Engineer: The target is the cell division protein ZapA from Alphaproteobacteria: MAKVNITINGRRYALGCDDGEEERLSVLGQKLDNRIKDLANQFGQIGDLRLLVMAGITMMDELEDTDNLVEQKAERLAADVRRASEDAVNAARRQQSEASKTLLGAAKRIQSIANKIDRAQ

The starting nanobody, numbered sequentially along its chain, is: QVQLVESGGGLVQAGGSLRLSCGASGTDISLFGMGWYRQASGKQRELVASIGAFGYMLYADSVKGRFTISRDNAKNTVYLQMNSLKPEDTAVYYCKARNVFGASGSEYWGQGTQVTVSS

Modelled complex:
Amino acid sequence: MAKVNITINGRRYALGCDDGEEERLSVLGQKLDNRIKDLANQFGQIGDLRLLVMAGITMMDELEDTDNLVEQKAERLAADVRRASEDAVNAARRQQSEASKTLLGAAKRIQSIANKIDRAQ
Amino acid sequence: QVQLVESGGGLVQAGGSLRLSCGASGTDISLFGMGWYRQASGKQRELVASIGAFGYMLYADSVKGRFTISRDNAKNTVYLQMNSLKPEDTAVYYCKARNVFGASGSEYWGQGTQVTVSS
């Protein structure tokens, strides 16, 4: 068990963490402090709790765009699969139609030959 | 009244670049979440890029590495730098602003700017 100190709006907080996580937590604390400073510059020193609540709400708002992008990707992938399936079906139908035309043509020629043989008799 | 005005659209050949601007008036947008959306003919409007109040940026997979969103709060303006443009990027591009600390459902949209990429 390790401890790290982070500074938020000029106040130190001692946090416990797993061994080896100290630098990561310190980096995250600095990022949070930067966001608090931005809010304090805009709204003034209205209290650490209020500033932290506002920072949390802003971060939740940013996460909503992540959800939007995931949904957009899923919809695009589904549409691509649907289109590929339709193209494959259409290609198979064209091949079947051309095969049918070839078979019908051959049958017509065989019948014509058979008709000529019958008339010679 | 909050108004968003997009500019910088136009016709460009594939591989070219455009820079879109979204100027805001009627309010300070420095703590707004901002985004660029696009709508191609016959398709749904989709998110292209967003930038949070604290500068956190997100991009759709289709534009990553080619498009860059940025904001200049002193000018009350958001930008979309579009590089290596492709015909599939052809769409009307809309700027969206959301007031995180405003009344519920406070979203603002611009009227859009046309981007056309020819092959």

All structures and binding outcomes here come from computer prediction, not from experimental measurement.

What does Phe54→Arg in the binder's CDR2 do?

Analyst: It ranks worse than the starting design, our reference. Phe54 lies against the target's Arg35, Leu39, Ala55 and Thr58, while the mutant has no reliable placement. A positive charge probably fits poorly on a largely nonpolar patch beside another arginine.

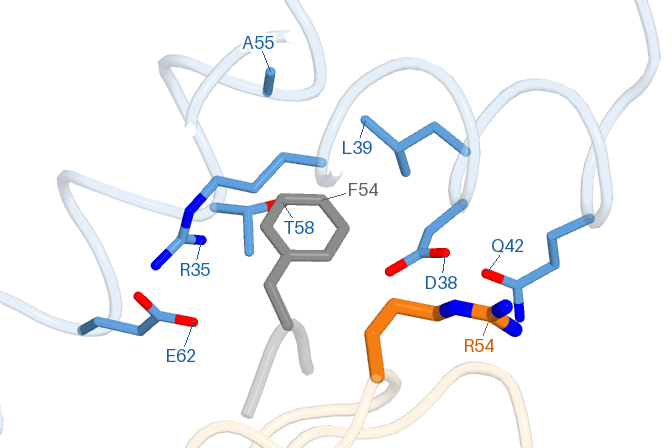
Phe54→Arg near the target's Arg35, Leu39, Ala55 and Thr58, with the old side chain gray, the new one orange and target residues blue. In every panel, a dashed line is a polar contact in that particular model; the text goes by what most predictions agree on, which may be fewer bonds.

Engineer: How about Ser50→Arg, also in CDR2?

Analyst: The calculation disfavors it. Ser50 hydrogen-bonds to the target's Asp65. Arginine could complement that acid, but the mutant's binding geometry is uncertain, and I suspect there is too little room for so long a side chain.

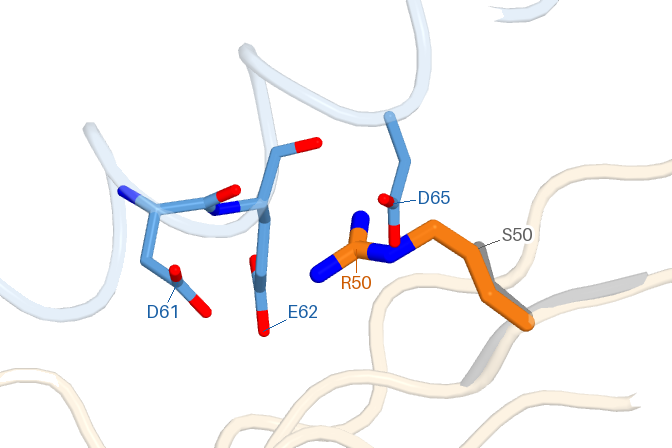
Ser50→Arg laid onto the reference's pose, by the target's Asp61, Glu62 and Asp65.

Engineer: And Ser30→Leu/Leu58→Phe, in CDR1 and CDR2?

Analyst: Predicted affinity is lower. In the reference, Ser30 hydrogen-bonds to the target's Gln42, and Leu58 rests on its Asp65 and Thr66. The swaps remove a hydroxyl and add a bulky ring, but without a trustworthy pose I can't say which matters.

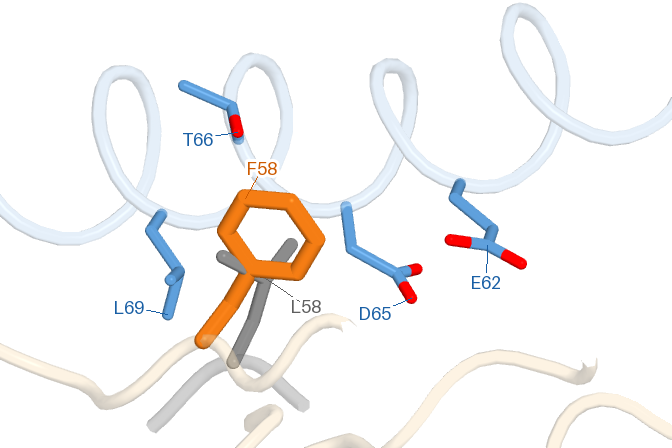
Leu58→Phe near the target's Glu62, Asp65, Thr66 and Leu69.

Engineer: What about Tyr56→His in CDR2 with Arg98→Phe in CDR3?

Analyst: That mutant ranks far worse and cannot be positioned with confidence. Tyr56 normally touches the target's Glu62, and Arg98 forms a salt bridge with the target's Asp61. Phenylalanine cannot pair with an acid, which is a plausible cause, though the histidine may contribute.

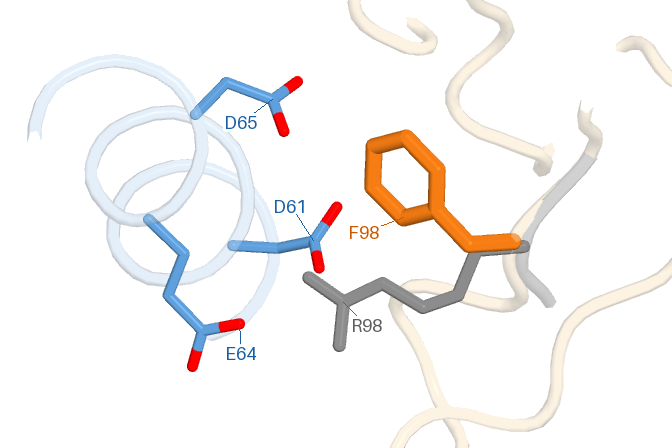
Arg98→Phe laid onto the reference's pose, facing the target's Asp61, Glu64 and Asp65.

Engineer: Staying in CDR3, what comes of Phe101→Leu?

Analyst: Predicted binding is about the same, so the reference stands. Leucine covers the target's Met54 and Ile57 as phenylalanine does, although the binder's Ser50 loses its packing against Asp65. This greasy patch seems to accept a hydrophobic side chain with or without a ring.

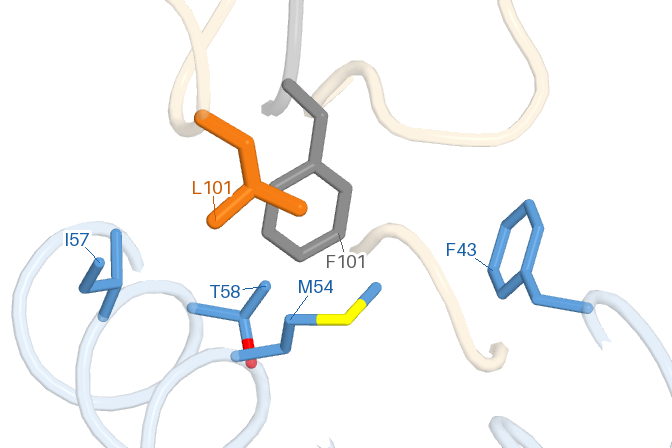
Phe101→Leu beside the target's Phe43, Met54, Ile57 and Thr58.

Engineer: How does Ala53→Val/Phe54→Val in CDR2 fare?

Analyst: It is predicted to boost binding and becomes the reference. Ala53 only grazes the target's Thr58 and Glu62, whereas Val53 settles against Phe43 and Thr58. Val54 keeps the old ring's contact with Leu39 and adds Asp38, giving up Arg35, Ala55 and Thr58. Ser50 again sits less snugly on Asp65. Two compact nonpolar groups may fit this helical surface better than one tiny and one large, but neither swap can take the credit alone.

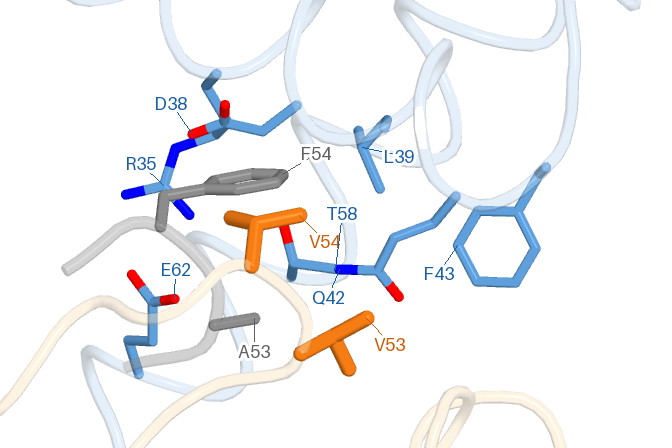
Ala53→Val/Phe54→Val among the target's Asp38, Leu39, Phe43 and Thr58.

Engineer: With those valines in place, what does Ser50→Asp/Arg98→Met do?

Analyst: Predicted affinity is far lower, and no dependable pose emerges. In this reference, Arg98 bridges to the target's Asp61, Glu64 and Asp65, and Ser50 hydrogen-bonds to Asp65. The mutant takes a positive charge away from that acidic cluster and puts a negative one beside it, so both swaps could hurt.

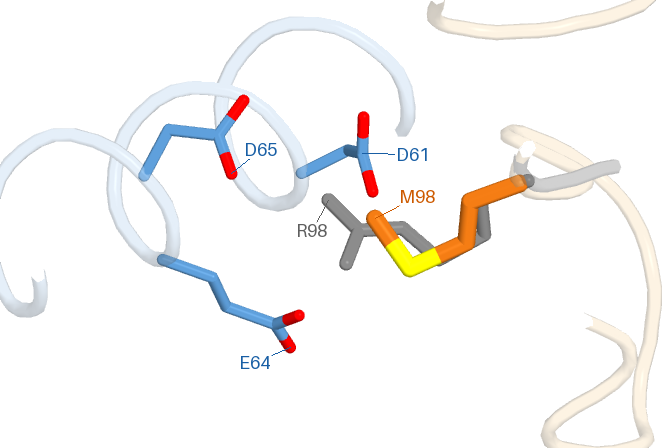
Arg98→Met laid onto the reference's pose, by the target's Asp61, Glu64 and Asp65.

Engineer: What happens with Ser30→His/Leu58→His?

Analyst: The pair is disfavored by the calculation. His30 makes a backbone hydrogen bond with the target's Gln42 and leans on Phe43, residues that Ser30 now only skims. His58, however, trades leucine's contacts with Asp65 and Thr66 for Glu62. That loss may outweigh the added contact in CDR1.

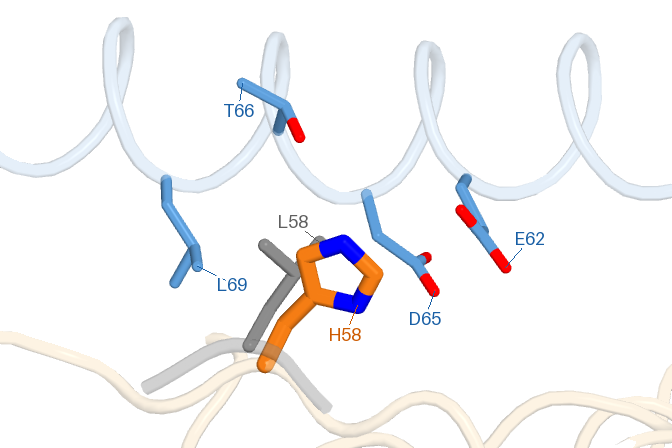
Leu58→His near the target's Glu62, Asp65, Thr66 and Leu69.

Engineer: And Tyr56→Val by itself?

Analyst: This ranks better and is carried forward. Both side chains lie against the target's Glu62, so the contacts don't explain the gain. The aromatic ring is evidently dispensable, and a compact side chain may simply be easier to accommodate.

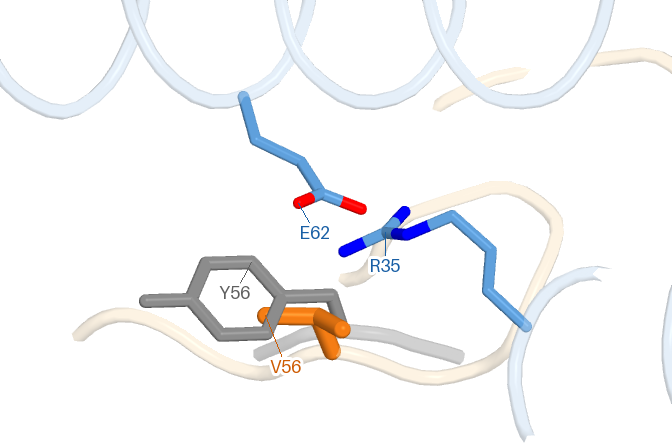
Tyr56→Val next to the target's Arg35 and Glu62.

Engineer: In CDR1, what is the effect of Ser30→Arg/Leu31→Gly?

Analyst: The calculation favors it, making this the new reference. Arg30, like the serine, just brushes the target's Gln42. Gly31 gives up leucine's packing on Phe43, keeping only a faint touch there and at Gln42, while the binder's Val53 gains contact with Thr58. Trimming CDR1 might let CDR2 seat more closely, though the two swaps are not separated here.

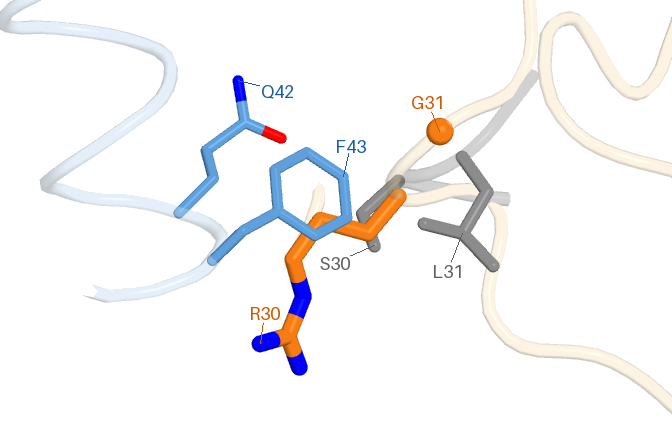
Ser30→Arg/Leu31→Gly beside the target's Gln42 and Phe43.

Engineer: What does Ser50→Pro do to that design?

Analyst: It ranks about level, and serine stays. Proline rests on the target's Asp65 in place of hydrogen-bonding to it. The binder's Leu58 picks up Thr66 and Leu69, and its Asp61 packs against the target's Lys73, while its Leu47 loses Asp65. The hydrogen bond appears replaceable when a compact residue fills the space.

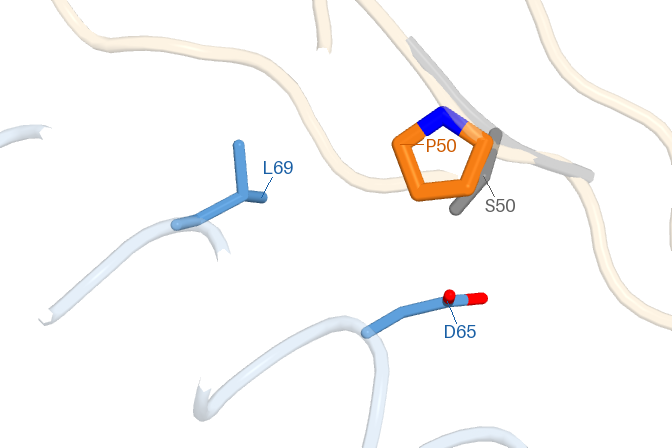
Ser50→Pro near the target's Asp65 and Leu69.

Engineer: How about Gly33→Arg in CDR1 with Val54→Tyr?

Analyst: This is predicted to diminish binding greatly. Gly33 hardly reaches the target's Asp61, whereas Arg33 forms salt bridges with Asp61, Glu64 and Asp65. Tyr54 adds Thr58 to valine's contacts with Arg35, Asp38 and Leu39. But the binder's Val53 loses both Thr58 and its backbone hydrogen bond with Gln42, and Arg98 loses its bridge to Asp65. The larger residues seem to displace existing interactions, so new contacts need not mean a better fit.

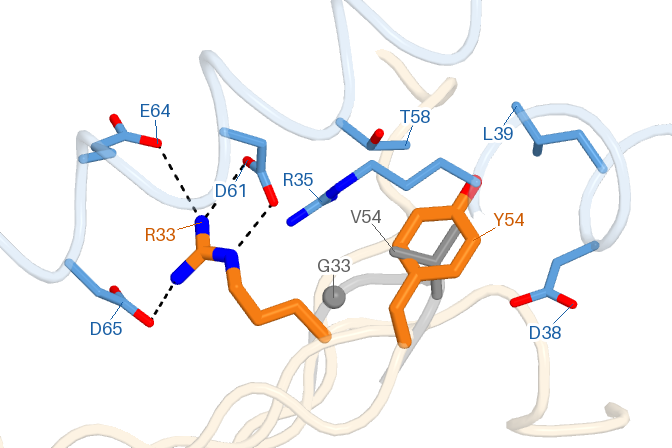
Gly33→Arg/Val54→Tyr with the target's Arg35, Asp38, Leu39, Thr58, Asp61, Glu64 and Asp65.

Engineer: And Arg30→Lys/Ser50→Gly?

Analyst: The mutant ranks worse. Lys30 engages the target more than arginine does, hydrogen-bonding to the Gln42 backbone and lying against Gln42 and Phe43. Gly50 loses the hydrogen bond to Asp65 and, unlike proline, offers almost no contact in return. That gap is my suspect, though the lysine isn't ruled out.

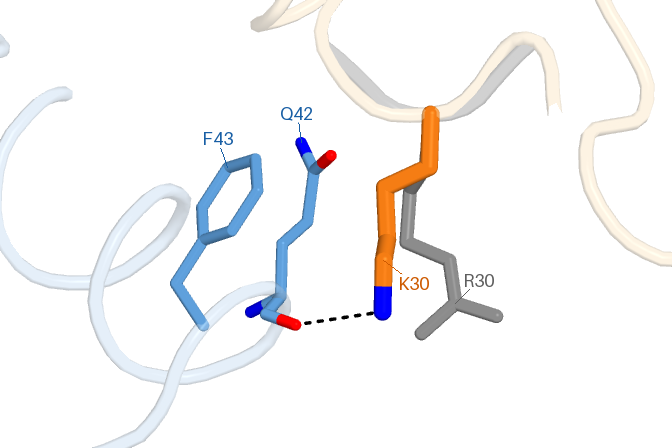
Arg30→Lys beside the target's Gln42 and Phe43.

Engineer: What about Ser50→Asn alone?

Analyst: Predicted affinity drops. Asparagine preserves the hydrogen bond to the target's Asp65, but the binder's framework Leu47 comes away from Asp65 and Asn68. As with arginine at this position, extra length probably interferes with the close approach of the two surfaces.

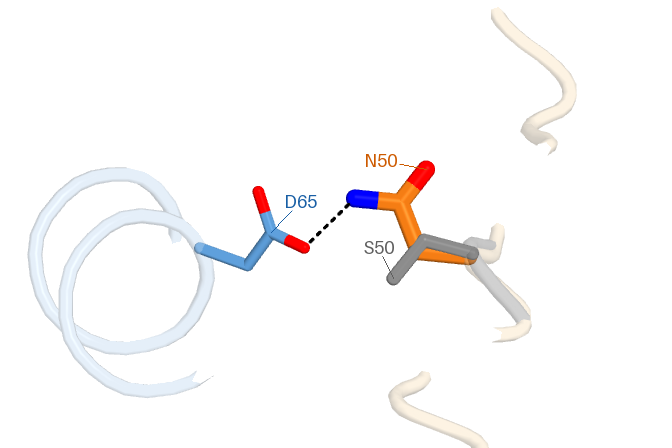
Ser50→Asn facing the target's Asp65.

Engineer: Where does Asp28→Ser in CDR1 with Met57→Thr in CDR2 land?

Analyst: Predicted binding is essentially unchanged, and we keep the reference. Asp28 hydrogen-bonds to the target's Gln42 in the starting design, but here neither position has a lasting target contact, before or after the swaps. That probably explains the indifference. Elsewhere, the binder's Asp61 gains some packing against the target's Lys73.

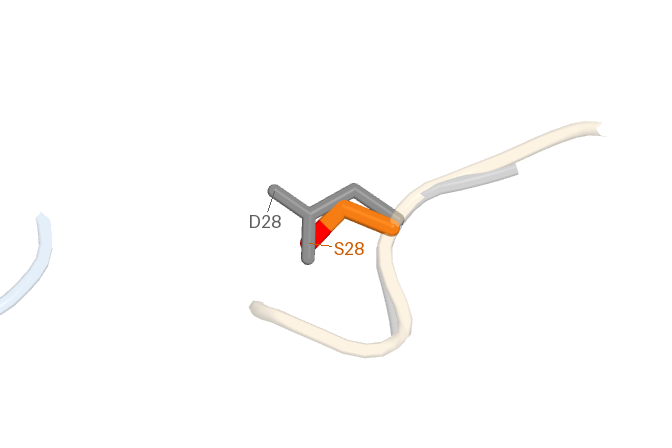
Asp28→Ser, with no target residue close enough to be drawn.

Engineer: What does Val56→Ser/Leu58→Gly give?

Analyst: It is disfavored by the calculation. Ser56 stays against the target's Glu62 and adds a hydrogen bond to it, but Gly58 abandons Asp65 and only grazes Leu69. The binder's Ser50 goes from hydrogen-bonding with Asp65 to merely touching it, and its Asp61 packs against Lys73. The new polar bond may not repay the lost nonpolar bulk, although either swap could be responsible.

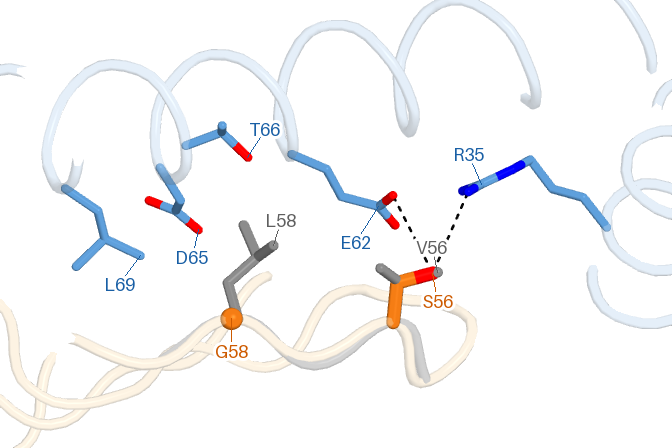
Val56→Ser/Leu58→Gly near the target's Glu62, Asp65, Thr66 and Leu69.

Engineer: And Arg30→Tyr/Arg98→Trp?

Analyst: Predicted affinity falls sharply, and the binder's placement becomes uncertain. Arg30 has little to lose at the target's Gln42, but Arg98 supplies salt bridges to the target's Asp61 and Asp65. Phenylalanine, methionine and tryptophan at 98 all accompany large losses. That points to the charge, even though each comes with a second swap.

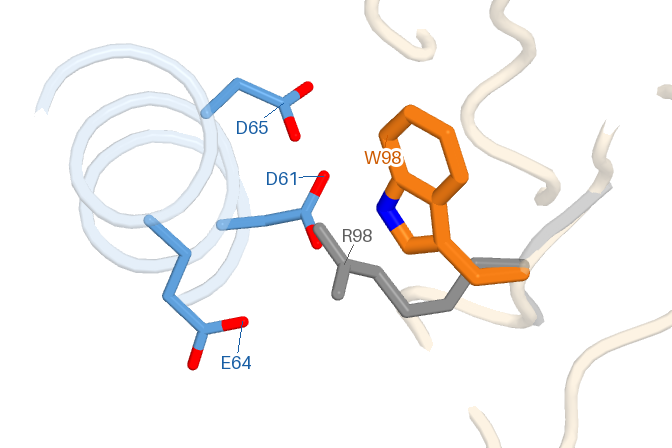
Arg98→Trp laid onto the reference's pose, by the target's Asp61, Glu64 and Asp65.

Engineer: What about Arg30→Ile on its own?

Analyst: The calculation shows no real preference, so arginine remains. Isoleucine lies against the target's Phe43, where arginine only skims Gln42. Position 30 apparently needs no charge, which suggests that the earlier CDR1 gain does not depend on arginine specifically.

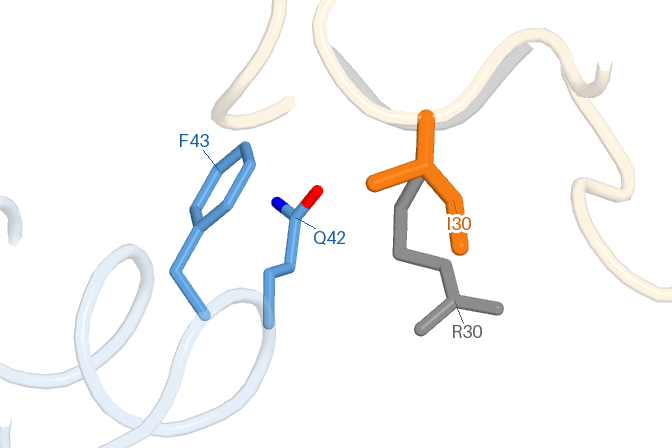
Arg30→Ile beside the target's Gln42 and Phe43.

Engineer: Which design comes out best overall?

Analyst: The one carrying Ser30→Arg/Leu31→Gly/Ala53→Val/Phe54→Val/Tyr56→Val. It ranks far better than the start, though its predicted interface is only moderately confident.

Its sequence is: QVQLVESGGGLVQAGGSLRLSCGASGTDIRGFGMGWYRQASGKQRELVASIGVVGVMLYADSVKGRFTISRDNAKNTVYLQMNSLKPEDTAVYYCKARNVFGASGSEYWGQGTQVTVSS

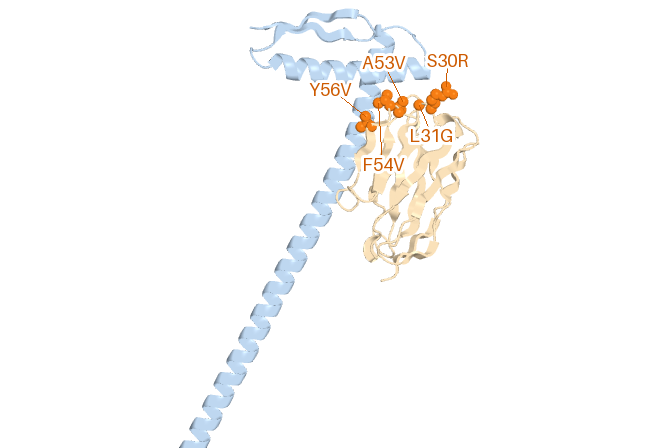
The whole final complex, with the target pale blue, the binder pale orange and side chains that differ from the start as orange spheres.

Engineer: So what does this target want from a binder?

Analyst: The predictions favor a positive charge at binder position 98, where arginine meets the target's Asp61 and Asp65. They also favor a hydrophobic residue at 101. Phenylalanine there covers the target's Phe43, Met54, Ile57 and Thr58, and leucine does about as well in the starting design. Neighboring Val100 rests on the target's Asp61.

In CDR2, the preference is for compact side chains: Val53 by the target's Gln42 and Thr58, Val54 on Arg35, Asp38 and Leu39, and Val56 on Glu62. Facing Asp65, serine or proline suits position 50, and no mutant that replaces Leu58 improves on it. In CDR1, glycine at 31 is part of a favored pair, while 30 takes arginine or isoleucine.

The framework contributes too, although no swap probes it. The binder's Leu47 lies on the target's Asp65, Asn68 and Leu69, with a backbone hydrogen bond to Gln72. Its Glu46 and Asp61 pair with the target's Arg76 and Lys73, while its Arg38 sits near the like charge of Arg76.

The predictions argue against uncharged replacements for Arg98, longer side chains at 50 and arginine at 54. With less certainty, because the swaps come in pairs, they also disfavor glycine at 50 or 58 and added bulk at 33 and 54. Above all, they discourage gaining a hydrogen bond or salt bridge at the expense of the fit around it.